# Substitutions in a minibinder against a Bacillaceae transcriptional regulator

The target is a transcriptional regulator from Bacillaceae, or possibly one domain of it.

Target sequence: MFFINLDKQERKKLIKIIEKHLKNYNNYKVAAINIKEQIERLLPTQRSTESTKMDYPTDSFKKLENELAEVEVLMESIERAVAELSPVEKEFIKYRYFNNWSINKSAMEIGYNDKALFTIRNQAMDKLIISMGGLMFTELPEETRKIN

Starting minibinder: MSRIARQVLDEKSREFEVTPGQYERVRRKLEKYDAELKREYGGSLTDEELRDMVKDFVLENRFSELDGPDEDDEEEQ

Structure prediction before any mutation:
């Protein structure tokens, strides 16, 4: 593992981007479901195969497929990064970001006080800066932007 | 600023042993947040609900300070 020598302002910016993605993880999951359903609705209802393919604009179908792929890349990146965290760090990310619990509720469920939670959160963020750093330039898919 | 918000700020400031500068930066942000809560909920929050929301706000600002300075933080704080 290489250390990236980030100044504190850059570190804070990366953490904000990471937090935004973590908070949107469940929104990405809902968006993927909705996009898959839209793709299915565009498929011909008459299954005799070829008669309806020409009726739908190709650009709209390709746009939906591209959006789905983008959302799935984000979901997989988050899932791989979280998988590398310690058990307590995973619980914190789940409670604070995926479940959107308050810090107080998260700390009570993990069984740690507020100061101990700061340590857990900071250790998790240091790992996520490395494992999720490639997401710093990725914007939210258009479907999920309205939810924010 | 509400009594609950002041109590939480003072309690957490002591617990984390913040500097006078750190205290004032969070106090100014909390004053705005407390006013926003009053406008949005019109006093319908219970004391417990208000305390939890304010505690979460103060602790999140403490996380943010540990992450690093804002791009223009000395002016905003």

All structures and binding effects described here are predictions from computer models, not measurements.

Trial 1. D52->P + L59->F, both in binder helix 3, makes the modelled interaction much weaker. D52 originally grazes target S102 and N104, while L59 rests against target I103, D114 and F118. The variant cannot be placed reliably. Proline may disrupt the helix, or phenylalanine may crowd the site. The starting sequence remains the working design.

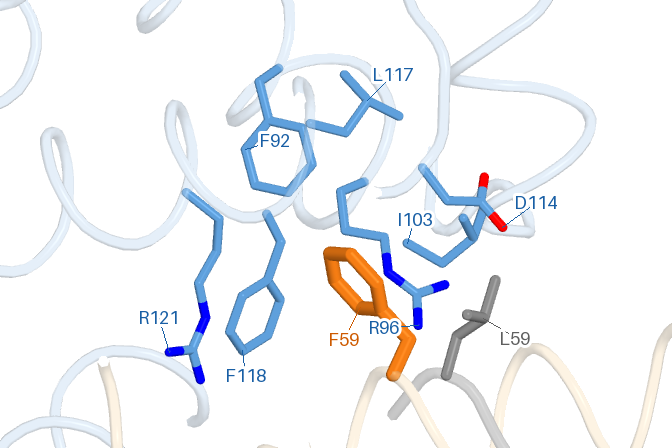
L59->F near target I103, D114 and F118, with the old side chain gray, the new one orange and target residues blue, as in all close-ups. Each close-up shows one of several predicted models, with close polar atoms joined by dashes; the description keeps to bonds found in a majority of the models.

Trial 2. With P69->S + D70->F in the binder's C-terminal loop, predicted affinity is lower. Serine retains little of proline's packing against target K8 and Q9. Phenylalanine cannot replace aspartate's salt bridges to target K12 and K16, and binder S64 and G68 also lose their hydrogen bonds to that K12. The loop appears to lose its anchorage, and the pair is dropped.

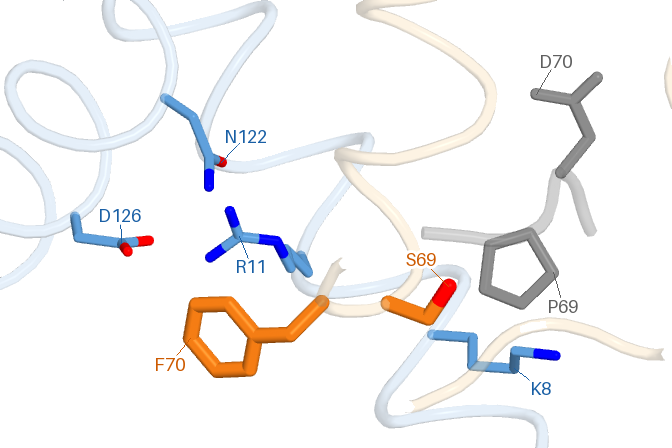
P69->S + D70->F with target K8, R11 and N122, the old binder superimposed on the new pose.

Trial 3. D67->E + E71->P, at the end of helix 3 and in the following loop, is predicted to be harmful. Binder D67 normally touches target K12 and I15 and pairs with R121, while binder E71 pairs with target K13. No dependable pose emerges, so the longer acid and the rigid proline cannot be judged separately. Neither is kept.

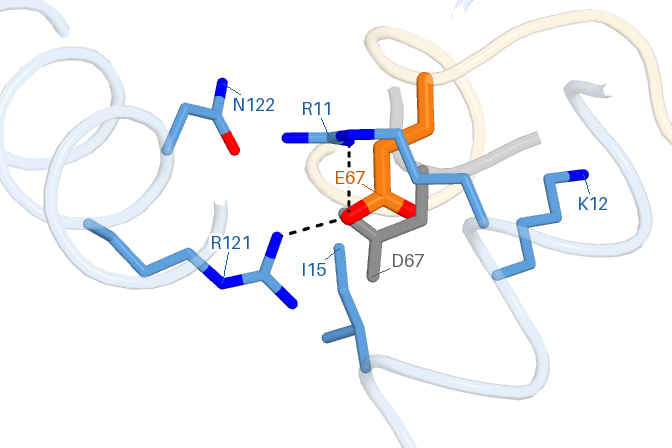
D67->E beside target K12, I15 and R121.

Trial 4. Predicted affinity decreases with D67->R alone. An acid that forms a salt bridge with target R121 becomes a positive residue in a patch rich in arginine and lysine. Repulsion is a likely cause, although the pose is too uncertain to show it. Aspartate stays.

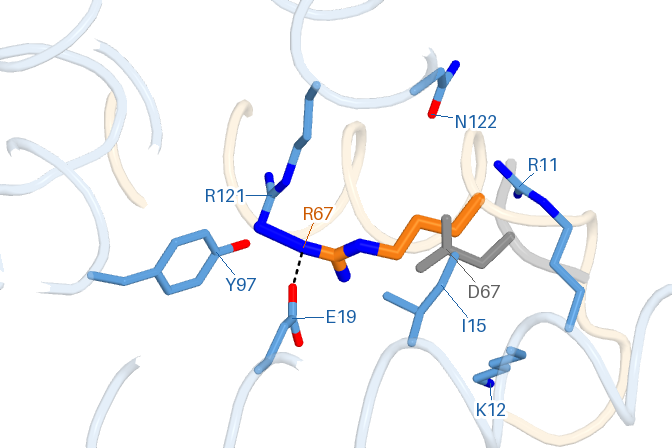
D67->R among target R11, K12 and R121.

Trial 5. D70->S makes the modelled interaction weaker and is discarded. The loop aspartate's salt bridges to target K12 and K16 give way to faint contact with K8 and Q9, and binder S64 loses its backbone hydrogen bond to target K12. Since small, polar serine does not suffice, the negative charge probably matters.

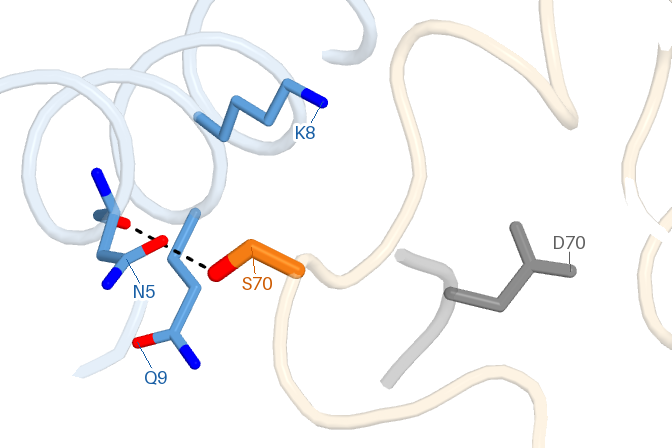
D70->S near target K8 and Q9, the old binder superimposed on the new pose.

Trial 6. With F63->M in helix 3, predicted affinity is higher. Methionine touches the same target residues as phenylalanine, I103, F118 and R121, and its flexible chain may fit between them more easily than a rigid ring. Nearby, binder D56 shifts a hydrogen bond from the target I103 backbone to S102, and binder E60 is no longer close to the like charge of target E19. M63 enters the working design.

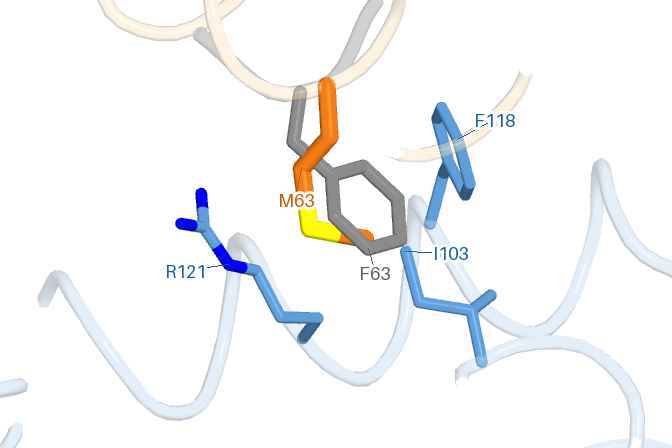
F63->M with target I103, F118 and R121.

Trial 7. E71->D leaves predicted affinity essentially unchanged. In the working design, this loop glutamate only brushes target Q9 and K13, whereas aspartate forms a hydrogen bond to Q9 and a salt bridge to K13. Such contacts at the exposed edge may be worth little, as water competes for them. E71 is retained.

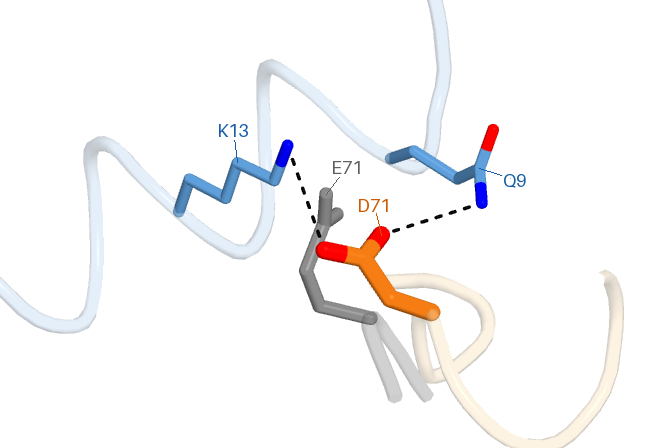
E71->D beside target Q9 and K13.

Trial 8. S64->G, in helix 3, is predicted to be harmless but brings no gain. The side-chain hydrogen bond to target K12 disappears while the backbone one survives, suggesting that the hydroxyl is dispensable. The working design keeps serine.

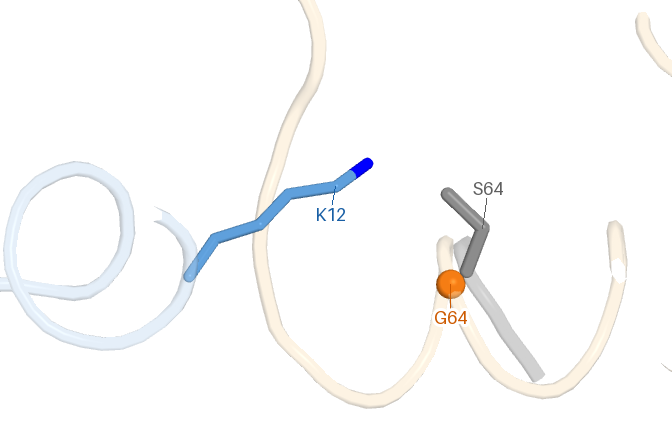
S64->G next to target K12.

Trial 9. After D70->E, the modelled interaction is about as strong as before. Either acid forms a salt bridge from the loop to target K12, although binder D56 rearranges its hydrogen bonds. Together with trial 5, this suggests that charge counts for more than length at position 70. The substitution is not adopted.

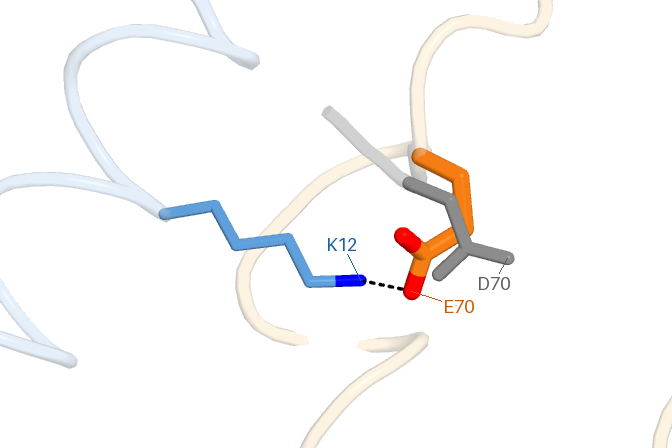
D70->E facing target K12.

Trial 10. D56->N + L59->D, both in helix 3, lowers predicted affinity. N56 still touches target S102 but lacks aspartate's hydrogen bonds to it and to the N104 backbone. D59 gives up leucine's packing and brings a negative charge close to target D114, while binder K55 loses its salt bridge to that residue. A charge in place of a hydrophobic contact is the likelier culprit, but this pair cannot prove it. Both are set aside.

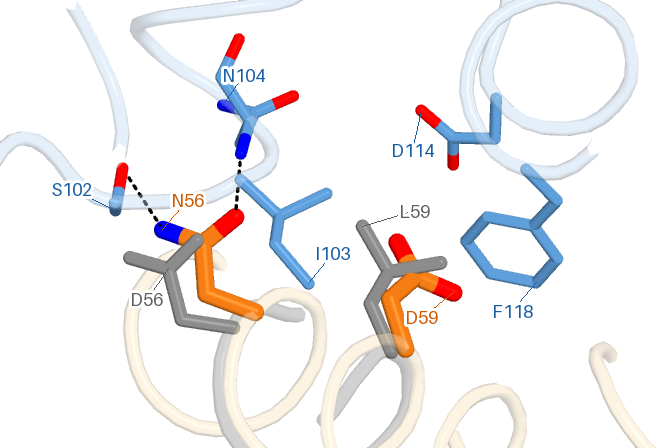
D56->N + L59->D with target S102, I103, N104, D114 and F118.

Trial 11. F16->N + G68->E, in helix 1 and the C-terminal loop respectively, is predicted to be very harmful. Binder F16 ordinarily lies against target D114, K115 and F118, and the G68 backbone bonds to target K12. The variant has no trustworthy pose. Losing aromatic packing or glycine's backbone freedom could each be responsible, and neither substitution goes forward.

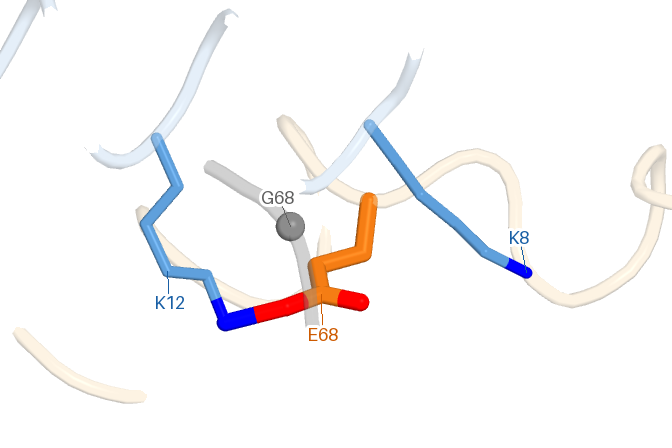
G68->E near target K8 and K12.

Trial 12. Predicted affinity increases with E48->A + D56->N in helix 3. Position 48 has no lasting target contact before or after. N56 gives up the hydrogen bond to target S102 and bonds to the backbone of both I103 and N104, while binder D52 gains a bond to N104. An amide can donate as well as accept hydrogen bonds, which may suit this backbone. The result casts further suspicion on L59->D in trial 10, though A48 may contribute here. Both join the working design.

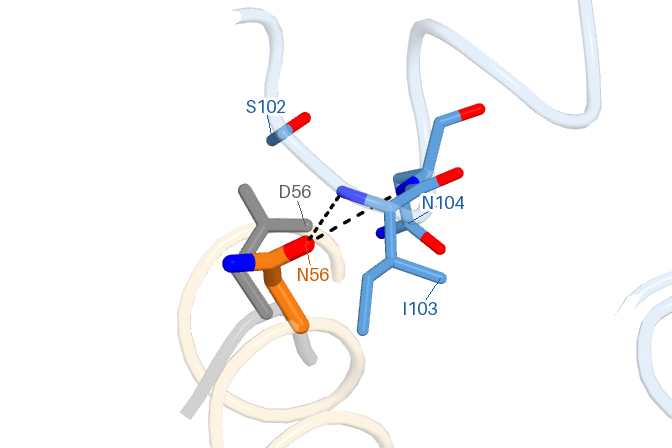
D56->N alongside target S102, I103 and N104.

Trial 13. The modelled interaction gets stronger with K55->R + R62->I, again in helix 3. R55 preserves lysine's salt bridge to target D114 and adds a hydrogen bond to N104, plausibly because its guanidinium group can serve both partners. I62 gives up arginine's contact with target F118. Elsewhere, binder D67 gains a salt bridge to target R11, while binder L59, M63 and D67 shed some packing. The pair is carried forward, with the credit unassigned.

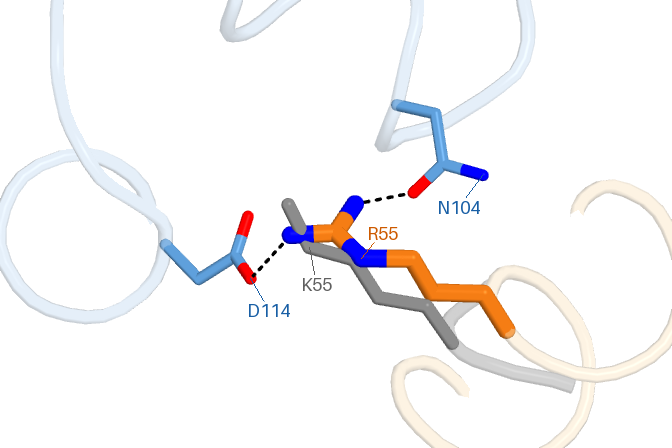
K55->R with target N104 and D114.

Trial 14. E17->K + P20->K, in the loop after helix 1 and in helix 2 respectively, is predicted to be helpful. Neither position makes steady contact with the target, before or after. Binder L59 regains its packing on target F118, and binder M63 on target R121. The effect is presumably indirect, perhaps through the binder's fold or charge distribution. Both lysines enter the working design.

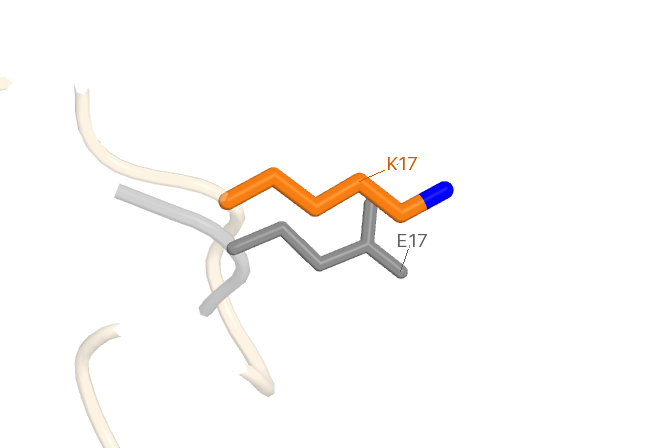
E17->K, with no target residue close enough to be drawn.

Trial 15. With E60->D + I62->N in helix 3, predicted affinity is much lower. D60 retains glutamate's salt bridge to target R96 and its contact with I103, and N62 loses only a glancing contact with target F118. The contacts do not explain so large a decrease. Both new residues are poorer helix formers, which might contribute. The pair is rejected.

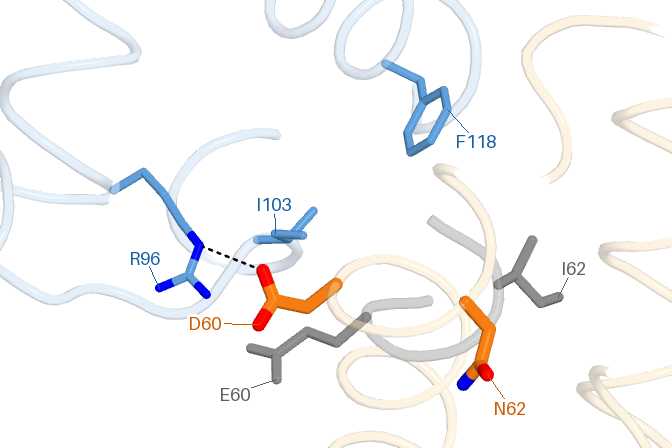
E60->D + I62->N with target R96, I103 and F118.

Trial 16. E60->R + D67->L makes the modelled interaction far weaker. These helix 3 acids supply salt bridges in the working design, E60 to target R96 and D67 to target R11 and R121. Reversing one charge and removing the other probably spoils the match to this basic surface, though no reliable pose is available to confirm it. Both acids stay.

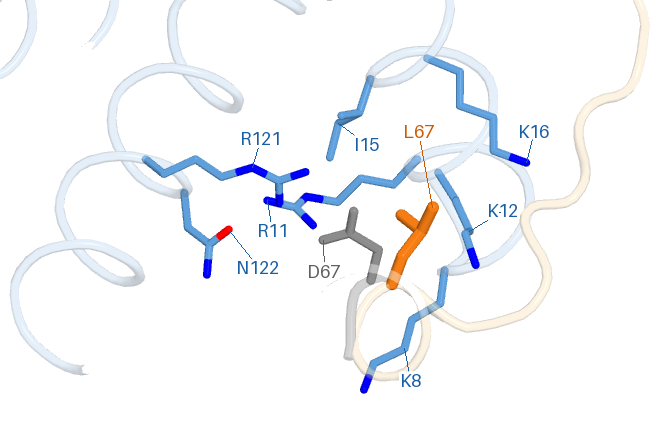
D67->L near target R11, K12 and R121, the variant superimposed on the earlier design's pose.

Trial 17. Predicted affinity decreases with L59->Y + E74->Y, in helix 3 and the tail respectively. Y59 still touches target I103 and D114, but trades leucine's packing on F118 for a hydrogen bond to its backbone. Binder D52 and E60 each lose a contact, and Y74 loses glutamate's slight touch on target Q9. As in trial 1, a ring may be too bulky at position 59, although neither trial isolates it. The working design is unchanged.

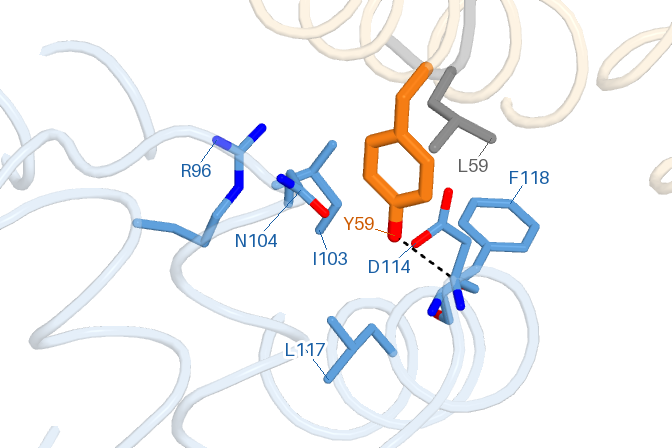
L59->Y among target I103, D114 and F118.

Trial 18. G68->D + D70->Y, in the C-terminal loop, is predicted to be harmful. D68 touches target K12 but lacks glycine's backbone hydrogen bond to it. Y70 abandons the salt bridges to target K12 and K16 and the backbone bond to Q9. An acid at 68 apparently cannot stand in for the one at 70, and neither substitution is kept.

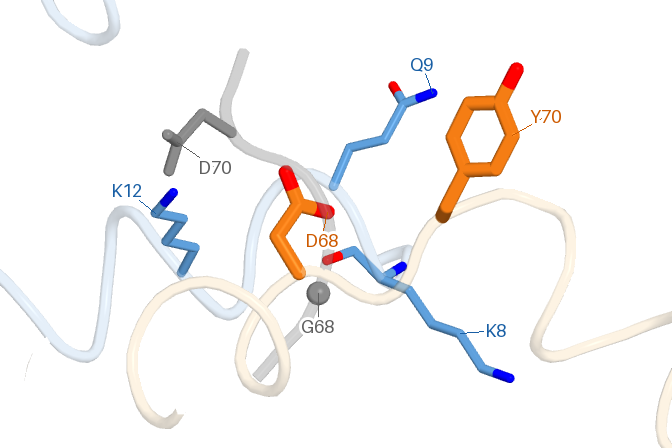
G68->D + D70->Y with target K8, Q9 and K12, the old binder superimposed on the new pose.

Trial 19. With N56->Q + E71->Y, in helix 3 and the following loop, predicted affinity is lower. Q56 bonds to the target I103 backbone but loses asparagine's hydrogen bonds to N104, perhaps because the longer chain misplaces the amide. Y71 packs more closely than glutamate against target Q9 and K13, but the pair is a net loss and is dropped.

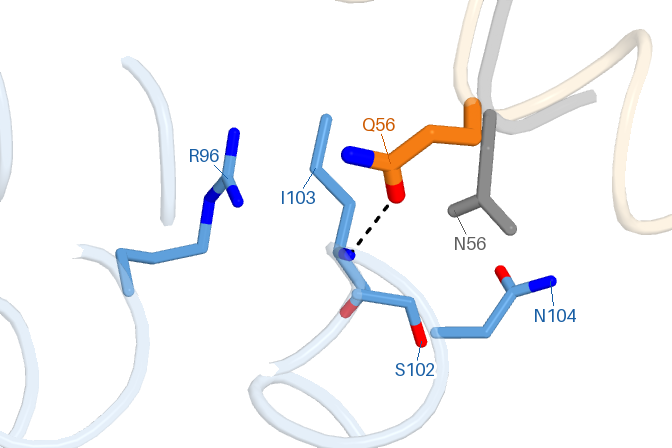
N56->Q beside target S102, I103 and N104.

The best design overall is the working design from trial 14, carrying E17->K + P20->K + E48->A + K55->R + D56->N + R62->I + F63->M. Its interface is modelled with confidence, and its predicted affinity is much higher than that of the starting design.

Final minibinder: MSRIARQVLDEKSREFKVTKGQYERVRRKLEKYDAELKREYGGSLTDAELRDMVRNFVLENIMSELDGPDEDDEEEQ

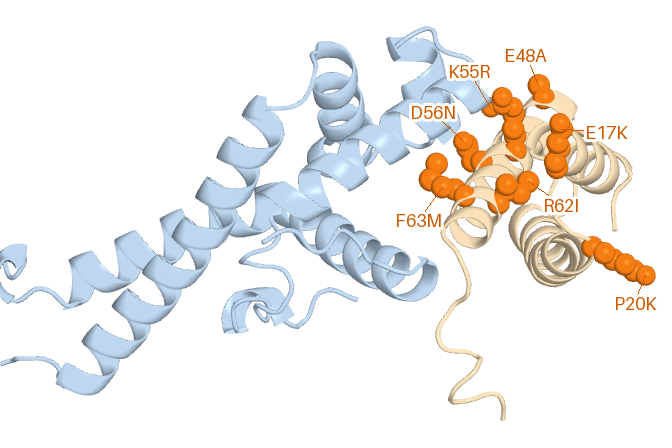
The whole final complex, with the target pale blue, the binder pale orange and side chains that differ from the start as orange spheres.

The predictions favor a hydrophobic center in which binder F16, L59, M63 and L66 gather around target F118, with L59 also covering I103. Methionine is preferred to phenylalanine at 63. Every variant that replaces L59 or F16 fares worse, though always with a second substitution present. Beside this center, the favored designs use binder D52, R55 and N56 to hydrogen-bond with target N104, while binder R55 and K12 pair with target D114.

The target's basic surface calls for acids in these models: binder E60 opposite R96, D67 opposite R11 and R121, and aspartate or glutamate at 70 opposite target K12. Charge alone may not suffice at 60 and 67, where variants carrying the other acid also do worse. The predictions argue against removing or reversing these charges and, more tentatively, against rings or an acid at 59, a side chain at 68 and proline at 52. Glycine at 64 and aspartate at 71 are tolerated without predicted benefit.